The target is an SbsA Ig-like domain-containing protein from Arenimonas.

Target sequence: MHLLSSSTSSPAAKVIADVQVHCLRPSHCQTACAPGRTVLEIHFNRPMAPTIHIFGDMPEVLGPPTWNDARDVLVIPVMLAPRARYRLRLNAGTDAGFRGEDGQLLAPCEWSFSVR

Starting nanobody, numbered sequentially along the chain: QVQLVESGGGSVQAGGSLRLSCVASGDEVITFYFGWFRQAPGKEREGVAALRWGKHKTYYADSVKGRFTVSLDNAKNTVYLQMNSLKPEDTALYYCAAFVMHRSDNGKRRFGNYWGQGTQVTVSA

Co-folded model of the target and the binder:
Amino acid sequence: MHLLSSSTSSPAAKVIADVQVHCLRPSHCQTACAPGRTVLEIHFNRPMAPTIHIFGDMPEVLGPPTWNDARDVLVIPVMLAPRARYRLRLNAGTDAGFRGEDGQLLAPCEWSFSVR
Amino acid sequence: QVQLVESGGGSVQAGGSLRLSCVASGDEVITFYFGWFRQAPGKEREGVAALRWGKHKTYYADSVKGRFTVSLDNAKNTVYLQMNSLKPEDTALYYCAAFVMHRSDNGKRRFGNYWGQGTQVTVSA
Repeated sequence: MHLLSSSTSSPAAKVIADVQVHCLRPSHCQTACAPGRTVLEIHFNRPMAPTIHIFGDMPEVLGPPTWNDARDVLVIPVMLAPRARYRLRLNAGTDAGFRGEDGQLLAPCEWSFSVR
Repeated sequence: QVQLVESGGGSVQAGGSLRLSCVASGDEVITFYFGWFRQAPGKEREGVAALRWGKHKTYYADSVKGRFTVSLDNAKNTVYLQMNSLKPEDTALYYCAAFVMHRSDNGKRRFGNYWGQGTQVTVSA
């Protein structure tokens, strides 16, 4: 009767990597950061939806967060207080927050740093 | 929770004006910034204008500077975008976003954002 089986698969759907933080500025656990006006940067491994969620000892936000053209770097202008310790978490469980453009939620990610 | 509802979109000829409104409602939270964003068909969402809640600090994209004005009515929890000298390139779905710091009982804070559903602006040549 029949008996030819198709073994062809589409490769395009298999290459979407899990959403991850690629880089943090300040780095996680960085100490002696300079106080004053600066930016926080969160670099992701792929393009993100515009929703954000940061929980913890959030520094004073000085302006609207912005995404770069590629949508994989978030920049947040902040004021870092002298001698402060900032302990943050990106996302917190199932609530809306950081996610890839395909809707995949970033797993909760710890981020801490201290200021001189 | 914060809910944002945009209104005031519509069709207008080039050179015309529109005023968008964004009404915020929901739980009492500390709103830091309101932003207007837009997305045209086939293009990425881009920031248009923003303001600091309760302050005279505003921000504009270069493409709209001098033509658009963002403003705030604290009593109505409403942010406006006055759009003058409209161009066909301004055609897009316009979104309102609120950047919010939730206060926590234990001294922790949650910084995040909320988005409206969008209102269409169409500018014909």

Every structure here, and every gain or loss in binding, was computed rather than measured.

The first design carried Y33->H in CDR1 and N113->F in CDR3, and showed a large loss of predicted affinity compared with the starting nanobody. Y33 had rested against target L62, G63 and P64, hydrogen bonding to the backbone of the first two. N113 had hydrogen bonded to the backbone of target P50 and I52, which a phenylalanine side chain cannot do. The variant could not be placed reliably, and either substitution may have been responsible.

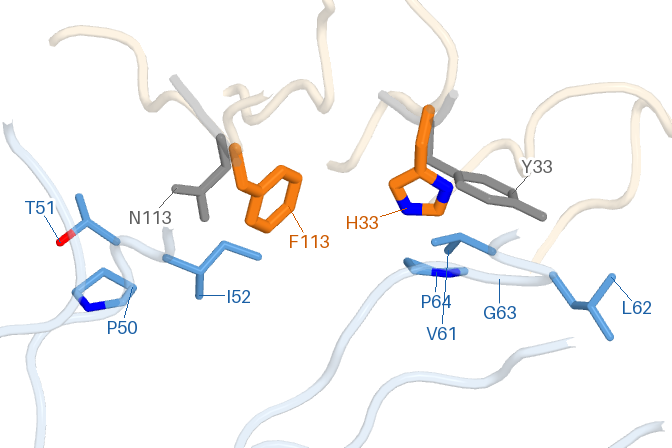
Y33->H and N113->F are laid onto the earlier pose near target P50–I52 and V61–P64, with old side chains gray, new ones orange and target residues blue. These views use one predicted model apiece and draw its polar contacts as dashes; the text goes by what most predictions agree on, which may be fewer bonds.

R109->W, in CDR3, greatly destabilized the modelled complex. R109 had paired its backbone with that of target G56 and also hydrogen bonded to the backbone of target M58. Tryptophan could in principle keep the backbone pairing, but no dependable pose emerged to show what went wrong.

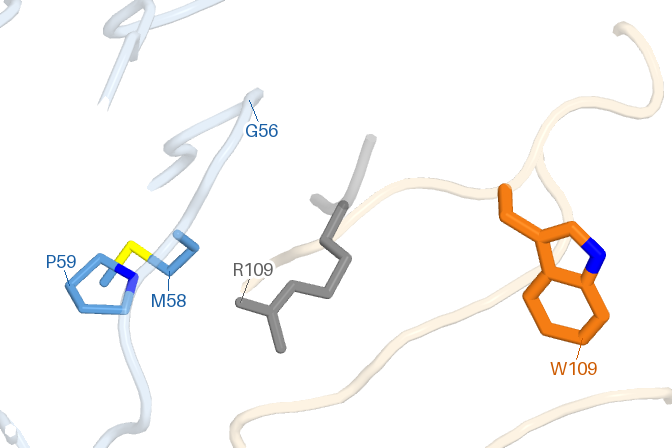
R109->W is laid onto the earlier pose beside target G56, M58 and P59.

With M101->S, R110->I and N113->F, all in CDR3, the nanobody was predicted to be a much looser binder than the current lead, still the starting sequence. M101 had touched target M58, and R110 had lain against target H53 and F55. Serine offers little nonpolar surface to a methionine, and the hydrogen bonding side chain at binder position 113 was again removed. The pose was uncertain, and the three effects could not be separated.

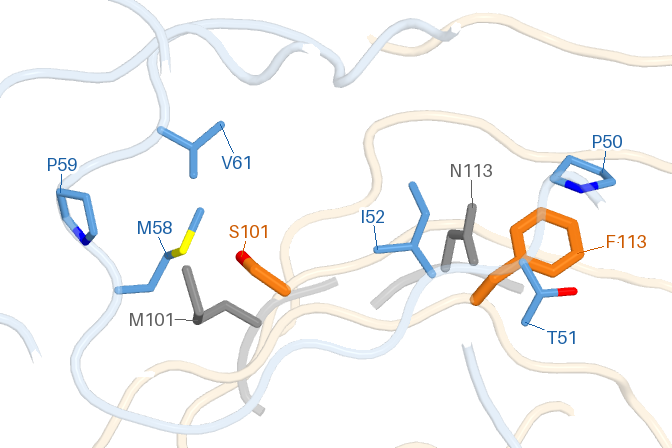
N113->F and M101->S are shown with target P50–I52, M58, P59 and V61.

Setting K57->V, K108->Y and F111->I against the current lead gave a large predicted advantage to the lead. Binder K57, in CDR2, had made no lasting contact. In CDR3, K108 had formed a salt bridge with target D57 and touched target F55 and G56, while F111 had nestled among target I52, M58, V61, P65 and I76. Losing the charge pair or the ring could each have mattered, although the variant gave no trustworthy pose.

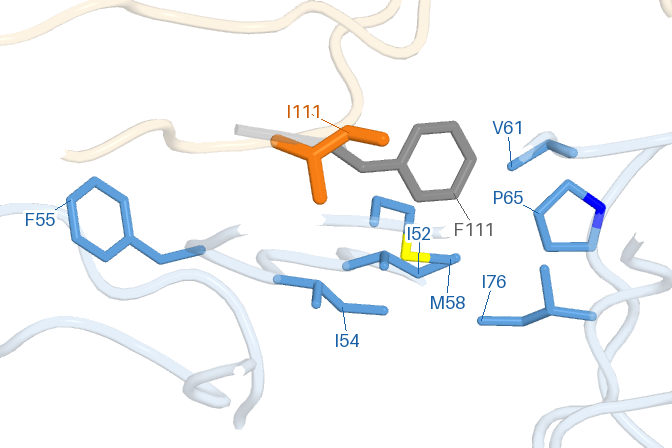
F111->I is shown among target I52, I54, F55, M58, V61, P65 and I76.

The combination of R110->Q, F111->N and N113->S sharply reduced predicted binding. It put a small polar amide where F111 had filled a hydrophobic pocket, plausibly a costly exchange. It also changed the binder residue lying on target H53 and F55 and shortened the one reaching the backbone of target P50 and I52. The resulting binding mode was unresolved.

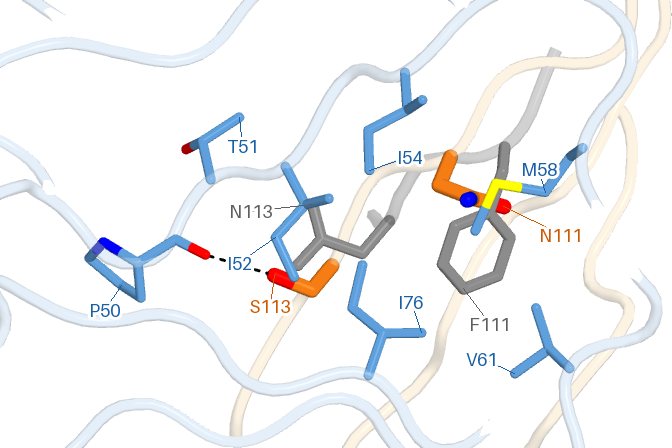
F111->N and N113->S are shown with target P50–I52, I54, M58, V61 and I76.

Compared with the current lead, the design carrying I30->S, F32->L and N113->I showed a large loss of computed affinity. In CDR1, I30 had no persistent contact and F32 only grazed target V61. That made the loss of the N113 hydrogen bonds the natural suspect, though without a reliable pose an effect on the shape of CDR1 could not be excluded.

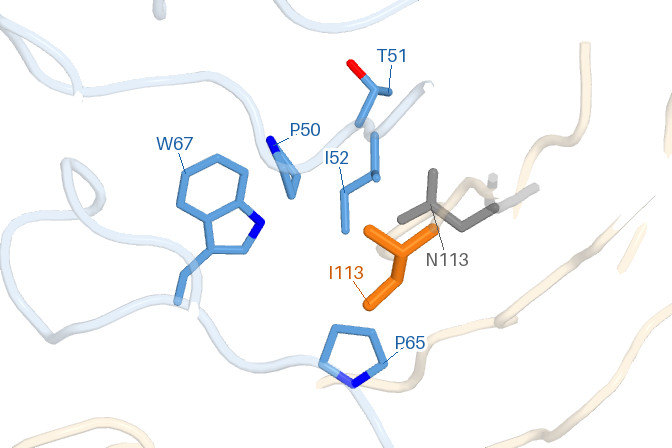
N113->I is shown with target P50–I52, P65 and W67.

F111->Y alone strongly destabilized the predicted complex, leaving no well-defined pose. The substitution added just a hydroxyl to the ring that had sat among target I52, M58, V61, P65 and I76. A likely inference is that this nonpolar pocket had neither room nor a hydrogen bonding partner for it.

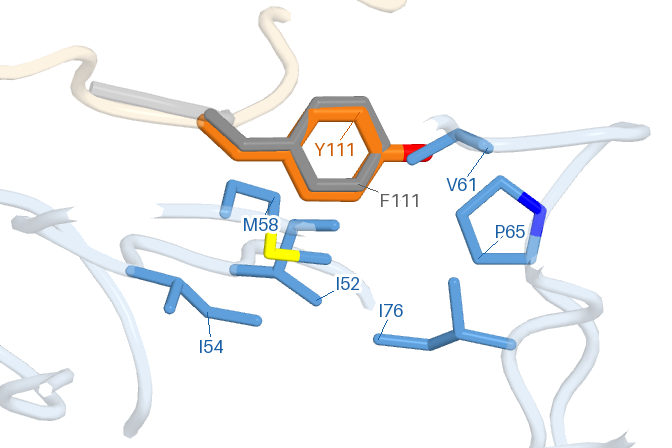
F111->Y is shown among target I52, I54, M58, V61, P65 and I76.

Y33->E with K57->N produced a far looser predicted binder than the current lead. Glutamate replaced the ring that had covered target L62, G63 and P64 with a negative charge, which that uncharged stretch would be expected to disfavor. Binder K57 had no stable contact to lose, but its substitution was not tested separately, and the variant's placement was unreliable.

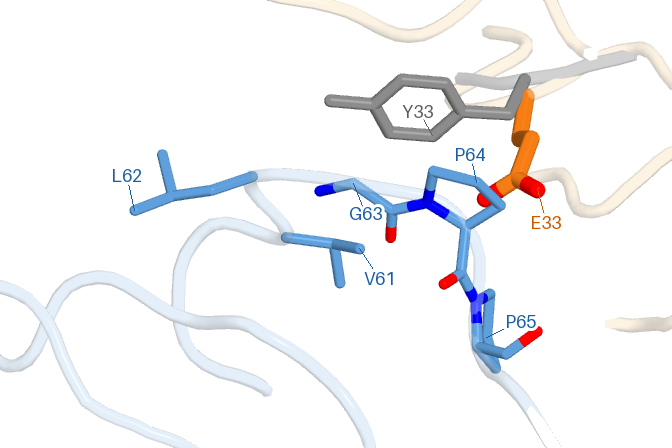
Y33->E is laid onto the earlier pose beside target V61–P65.

For G107->Y, in CDR3, the predicted advantage lay heavily with the current lead. G107 had made no consistent contact and the variant had no convincing pose, so contacts did not explain the result. Glycine permits backbone angles that other residues resist, and the loop may have needed that freedom.

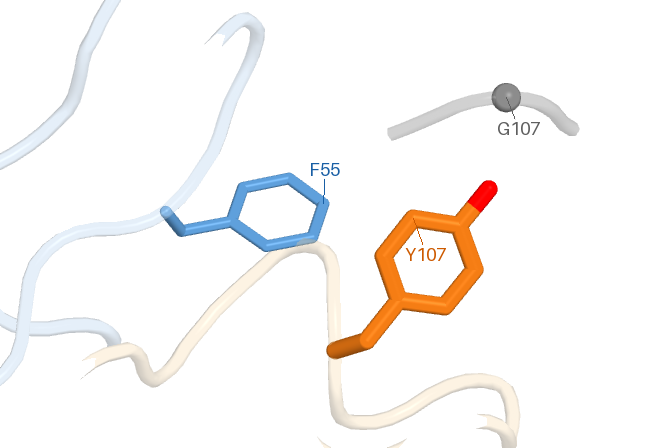
G107->Y is laid onto the earlier pose near target F55.

G112->L, also in CDR3, boosted predicted binding, and this design became the current lead. Like the glycine before it, the leucine only brushed target I52 and H53, so direct packing did not account for the gain. Elsewhere, framework residue E44 gained a salt bridge with target R71. Leucine may have steadied the loop or shifted the nanobody a little.

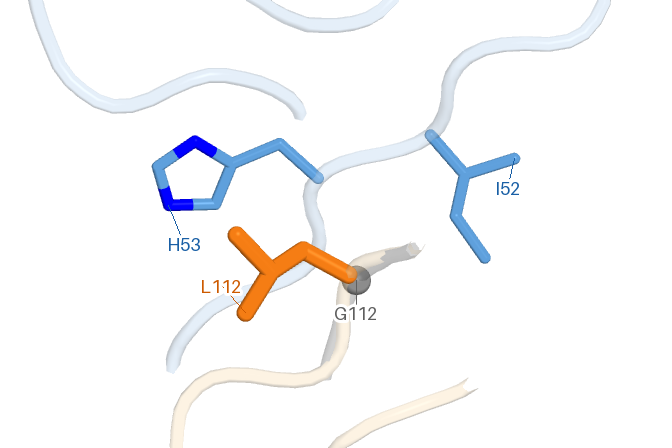
G112->L is shown beside target I52 and H53.

Relative to this new lead, the design carrying R109->Y and R110->I showed a large drop in predicted affinity. Y109 kept the backbone hydrogen bond with target G56, and I110 lay against target H53 and F55 as the arginine had. The pair removed two positive charges from CDR3, but the contacts themselves offered no explanation.

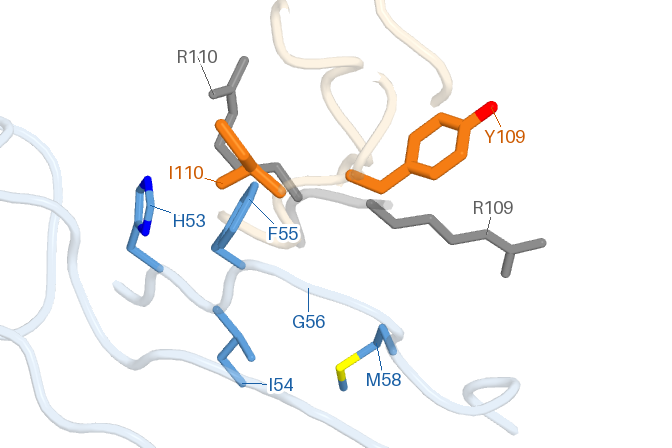
R110->I and R109->Y are shown with target H53–G56 and M58.

F32->L, Y33->F and R110->I together stabilized the modelled complex, and all three were carried into the current lead. F33 gave up the tyrosine's hydrogen bonding but packed along target V61, L62, G63 and P64, suggesting that the ring mattered more than the hydroxyl. L32 touched target V61 more lightly than F32 had in the previous lead, and I110 kept target F55 while losing H53.

The charge pairs also rearranged. Binder R52 gained a salt bridge with target E60, and binder R109 took over target D57 from K108, which also lost contact with target G56. No single substitution could be credited.

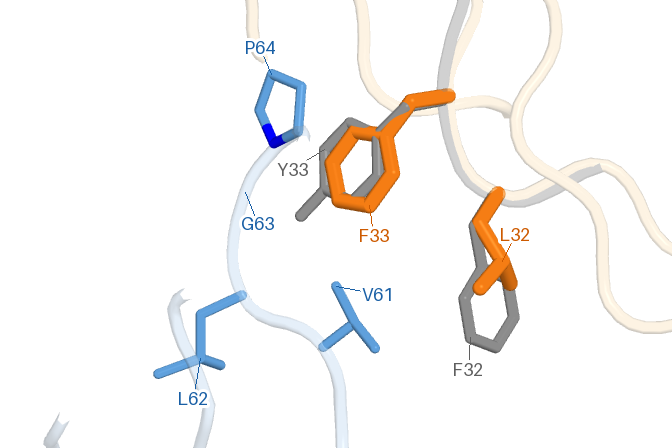
Y33->F and F32->L are shown along target V61–P64.

The design with F99->G, L112->N and N113->Q, all in CDR3, was computed to bind much more loosely than the current lead. Glycine removed the ring that had touched target I52 and P65, asparagine displaced the recently gained leucine, and glutamine lengthened the amide that had reached the backbone of target P50 and I52. Any of these could have contributed, and no firm pose was obtained.

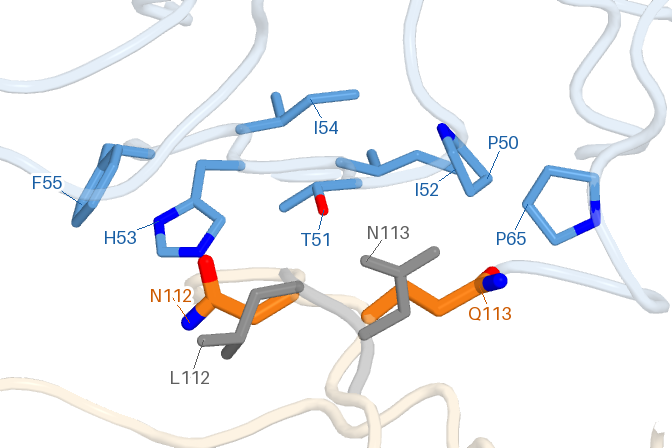
N113->Q and L112->N are shown with target P50–F55 and P65.

R109->V, F111->L and N113->I versus the current lead came out strongly in the lead's favor in the predictions. The backbone pairings of binder 109 with target G56 and binder 111 with target I54 survived, but side chain contacts thinned. V109 lost the salt bridge with target D57. L111 packed only against target I54, giving up I52, M58, V61 and P65, and I113 still touched target T51 and I52 but made no hydrogen bonds. Binder K108 regained target G56 and D57, and L32 settled onto target V61, evidently without making up the difference.

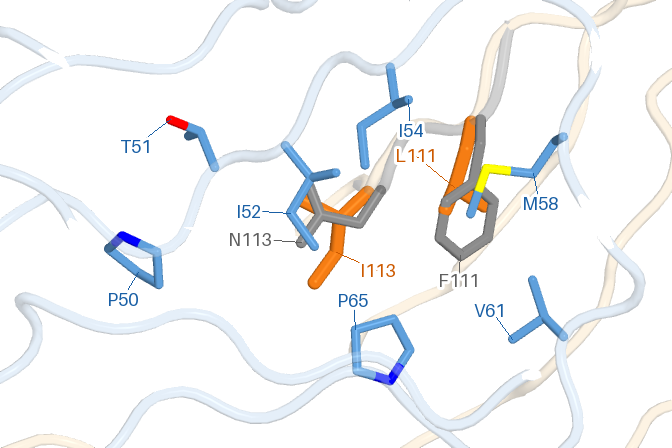
F111->L and N113->I are shown with target P50–I52, I54, M58, V61 and P65.

F99->W with R109->Y improved predicted binding, and both substitutions passed into the current lead. W99 stayed on target P65 but no longer touched I52, while Y109 kept the backbone bond with target G56 and lost the salt bridge with D57. These contacts did not explain the gain, although tryptophan does offer proline a broader aromatic face. Y109 and I110 had fared poorly together earlier, so their effect apparently depended on the surrounding sequence.

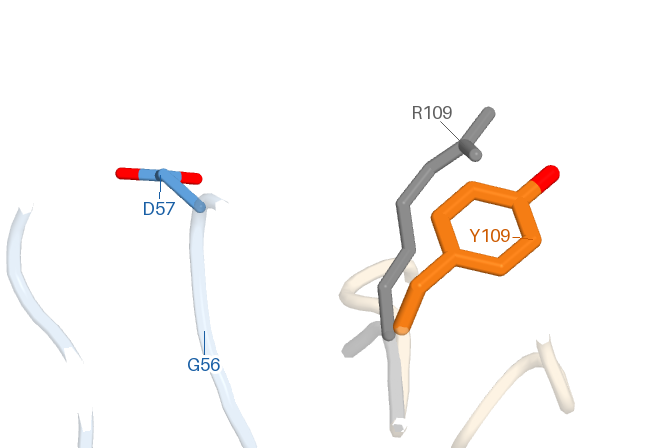
R109->Y is shown beside target G56 and D57.

Against the current lead, the design carrying F33->L and F111->H showed a steep loss of predicted affinity and could not be positioned with any certainty. Leucine removed the flat ring lying along target V61 to P64. Histidine put a smaller, polar ring where F111 had met target I52, I54, M58, V61 and P65. Both changes plausibly weakened nonpolar packing.

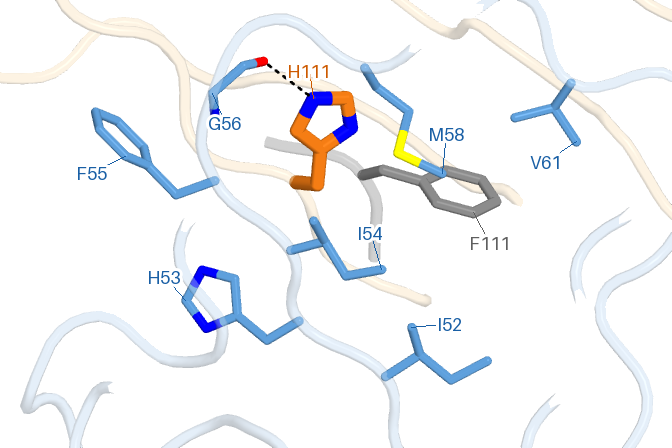
F111->H is shown with target I52–G56, M58 and V61.

Y59->L, in CDR2, together with N113->Y greatly destabilized the computed complex. Binder Y59 had rested on target P64, and N113 had still hydrogen bonded to the backbone of target P50 and I52. A bulky tyrosine would be unlikely to reproduce the short amide's geometry, but the pose was undetermined and the loss of the Y59 ring may also have counted.

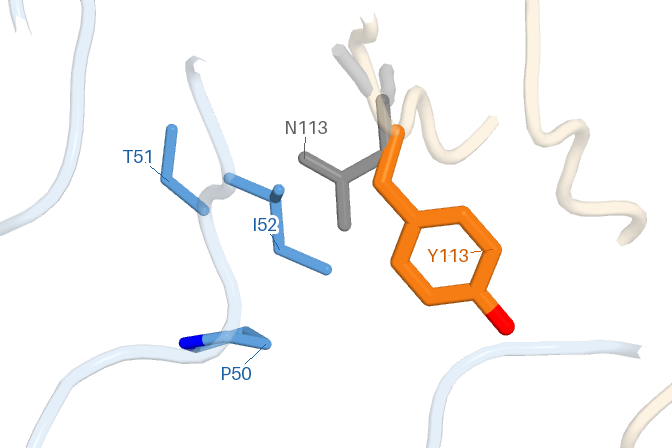
N113->Y is shown beside target P50, T51 and I52.

F111->L on its own gave a looser predicted binder than the current lead. Leucine kept the backbone bond with target I54 and packed against target I52, I54 and M58, but no longer reached V61 or P65. Binder R52 gained a hydrogen bond to the backbone of target L62. The loss was less severe than with the other designs altering binder position 111, consistent with leucine having suitable chemistry but filling too little of the pocket.

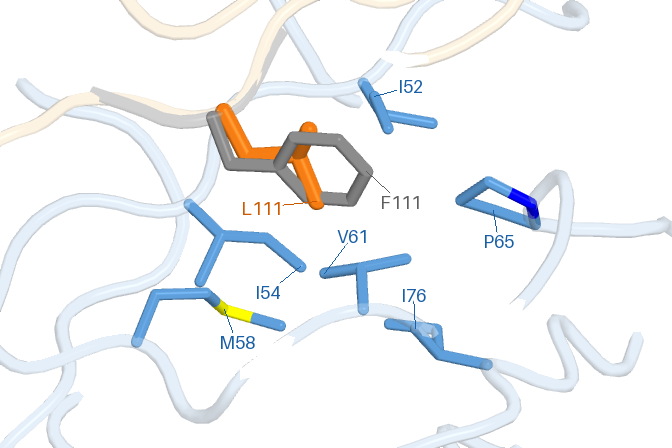
F111->L is shown among target I52, I54, M58, V61, P65 and I76.

The best design overall carried F32->L, Y33->F, F99->W, R109->Y, R110->I and G112->L. It was predicted to bind far better than the starting nanobody, with a confidently modelled interface.

Final sequence: QVQLVESGGGSVQAGGSLRLSCVASGDEVITLFFGWFRQAPGKEREGVAALRWGKHKTYYADSVKGRFTVSLDNAKNTVYLQMNSLKPEDTALYYCAAWVMHRSDNGKYIFLNYWGQGTQVTVSA

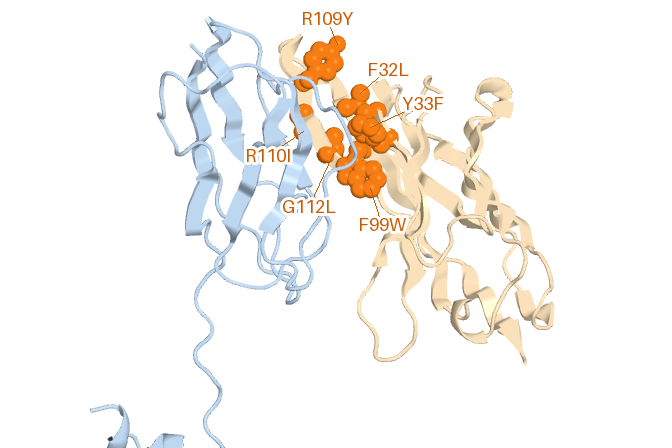
The whole final complex is shown with the target pale blue, the binder pale orange and the side chains that differ from the start as orange spheres.

For this target, the predictions favored a CDR3 that paired its backbone with target I54 and G56, through binder positions 111 and 109, and placed phenylalanine at 111 in the pocket formed by target I52, I54, M58, V61 and P65. Both tyrosine and leucine were worse there when tested alone. Asparagine was favored at binder 113, where it bonded to the backbone of target P50 and I52. Every design that replaced it fared much worse, although each also carried other substitutions.

Around that core, the favored contacts were mostly nonpolar. Binder F33 covered target V61 to P64, with L32 on V61, and binder Y59, W99 and W115 met target P64, P65 and P50, respectively. Binder M101 lay on target M58 and I110 on target H53 and F55, while leucine was preferred to glycine at binder 112 despite little direct contact. Binder E44 and R52 formed salt bridges with target R71 and E60, although E44 also sat near the like charge of target D69. A salt bridge with target D57 appeared dispensable.

The predictions argued against polar or smaller side chains at binder 111, against tyrosine in place of G107 and, in the starting sequence, against tryptophan at 109. Less firmly, since the evidence came from combined substitutions, they argued against replacing N113 or putting histidine, glutamate or leucine at binder 33.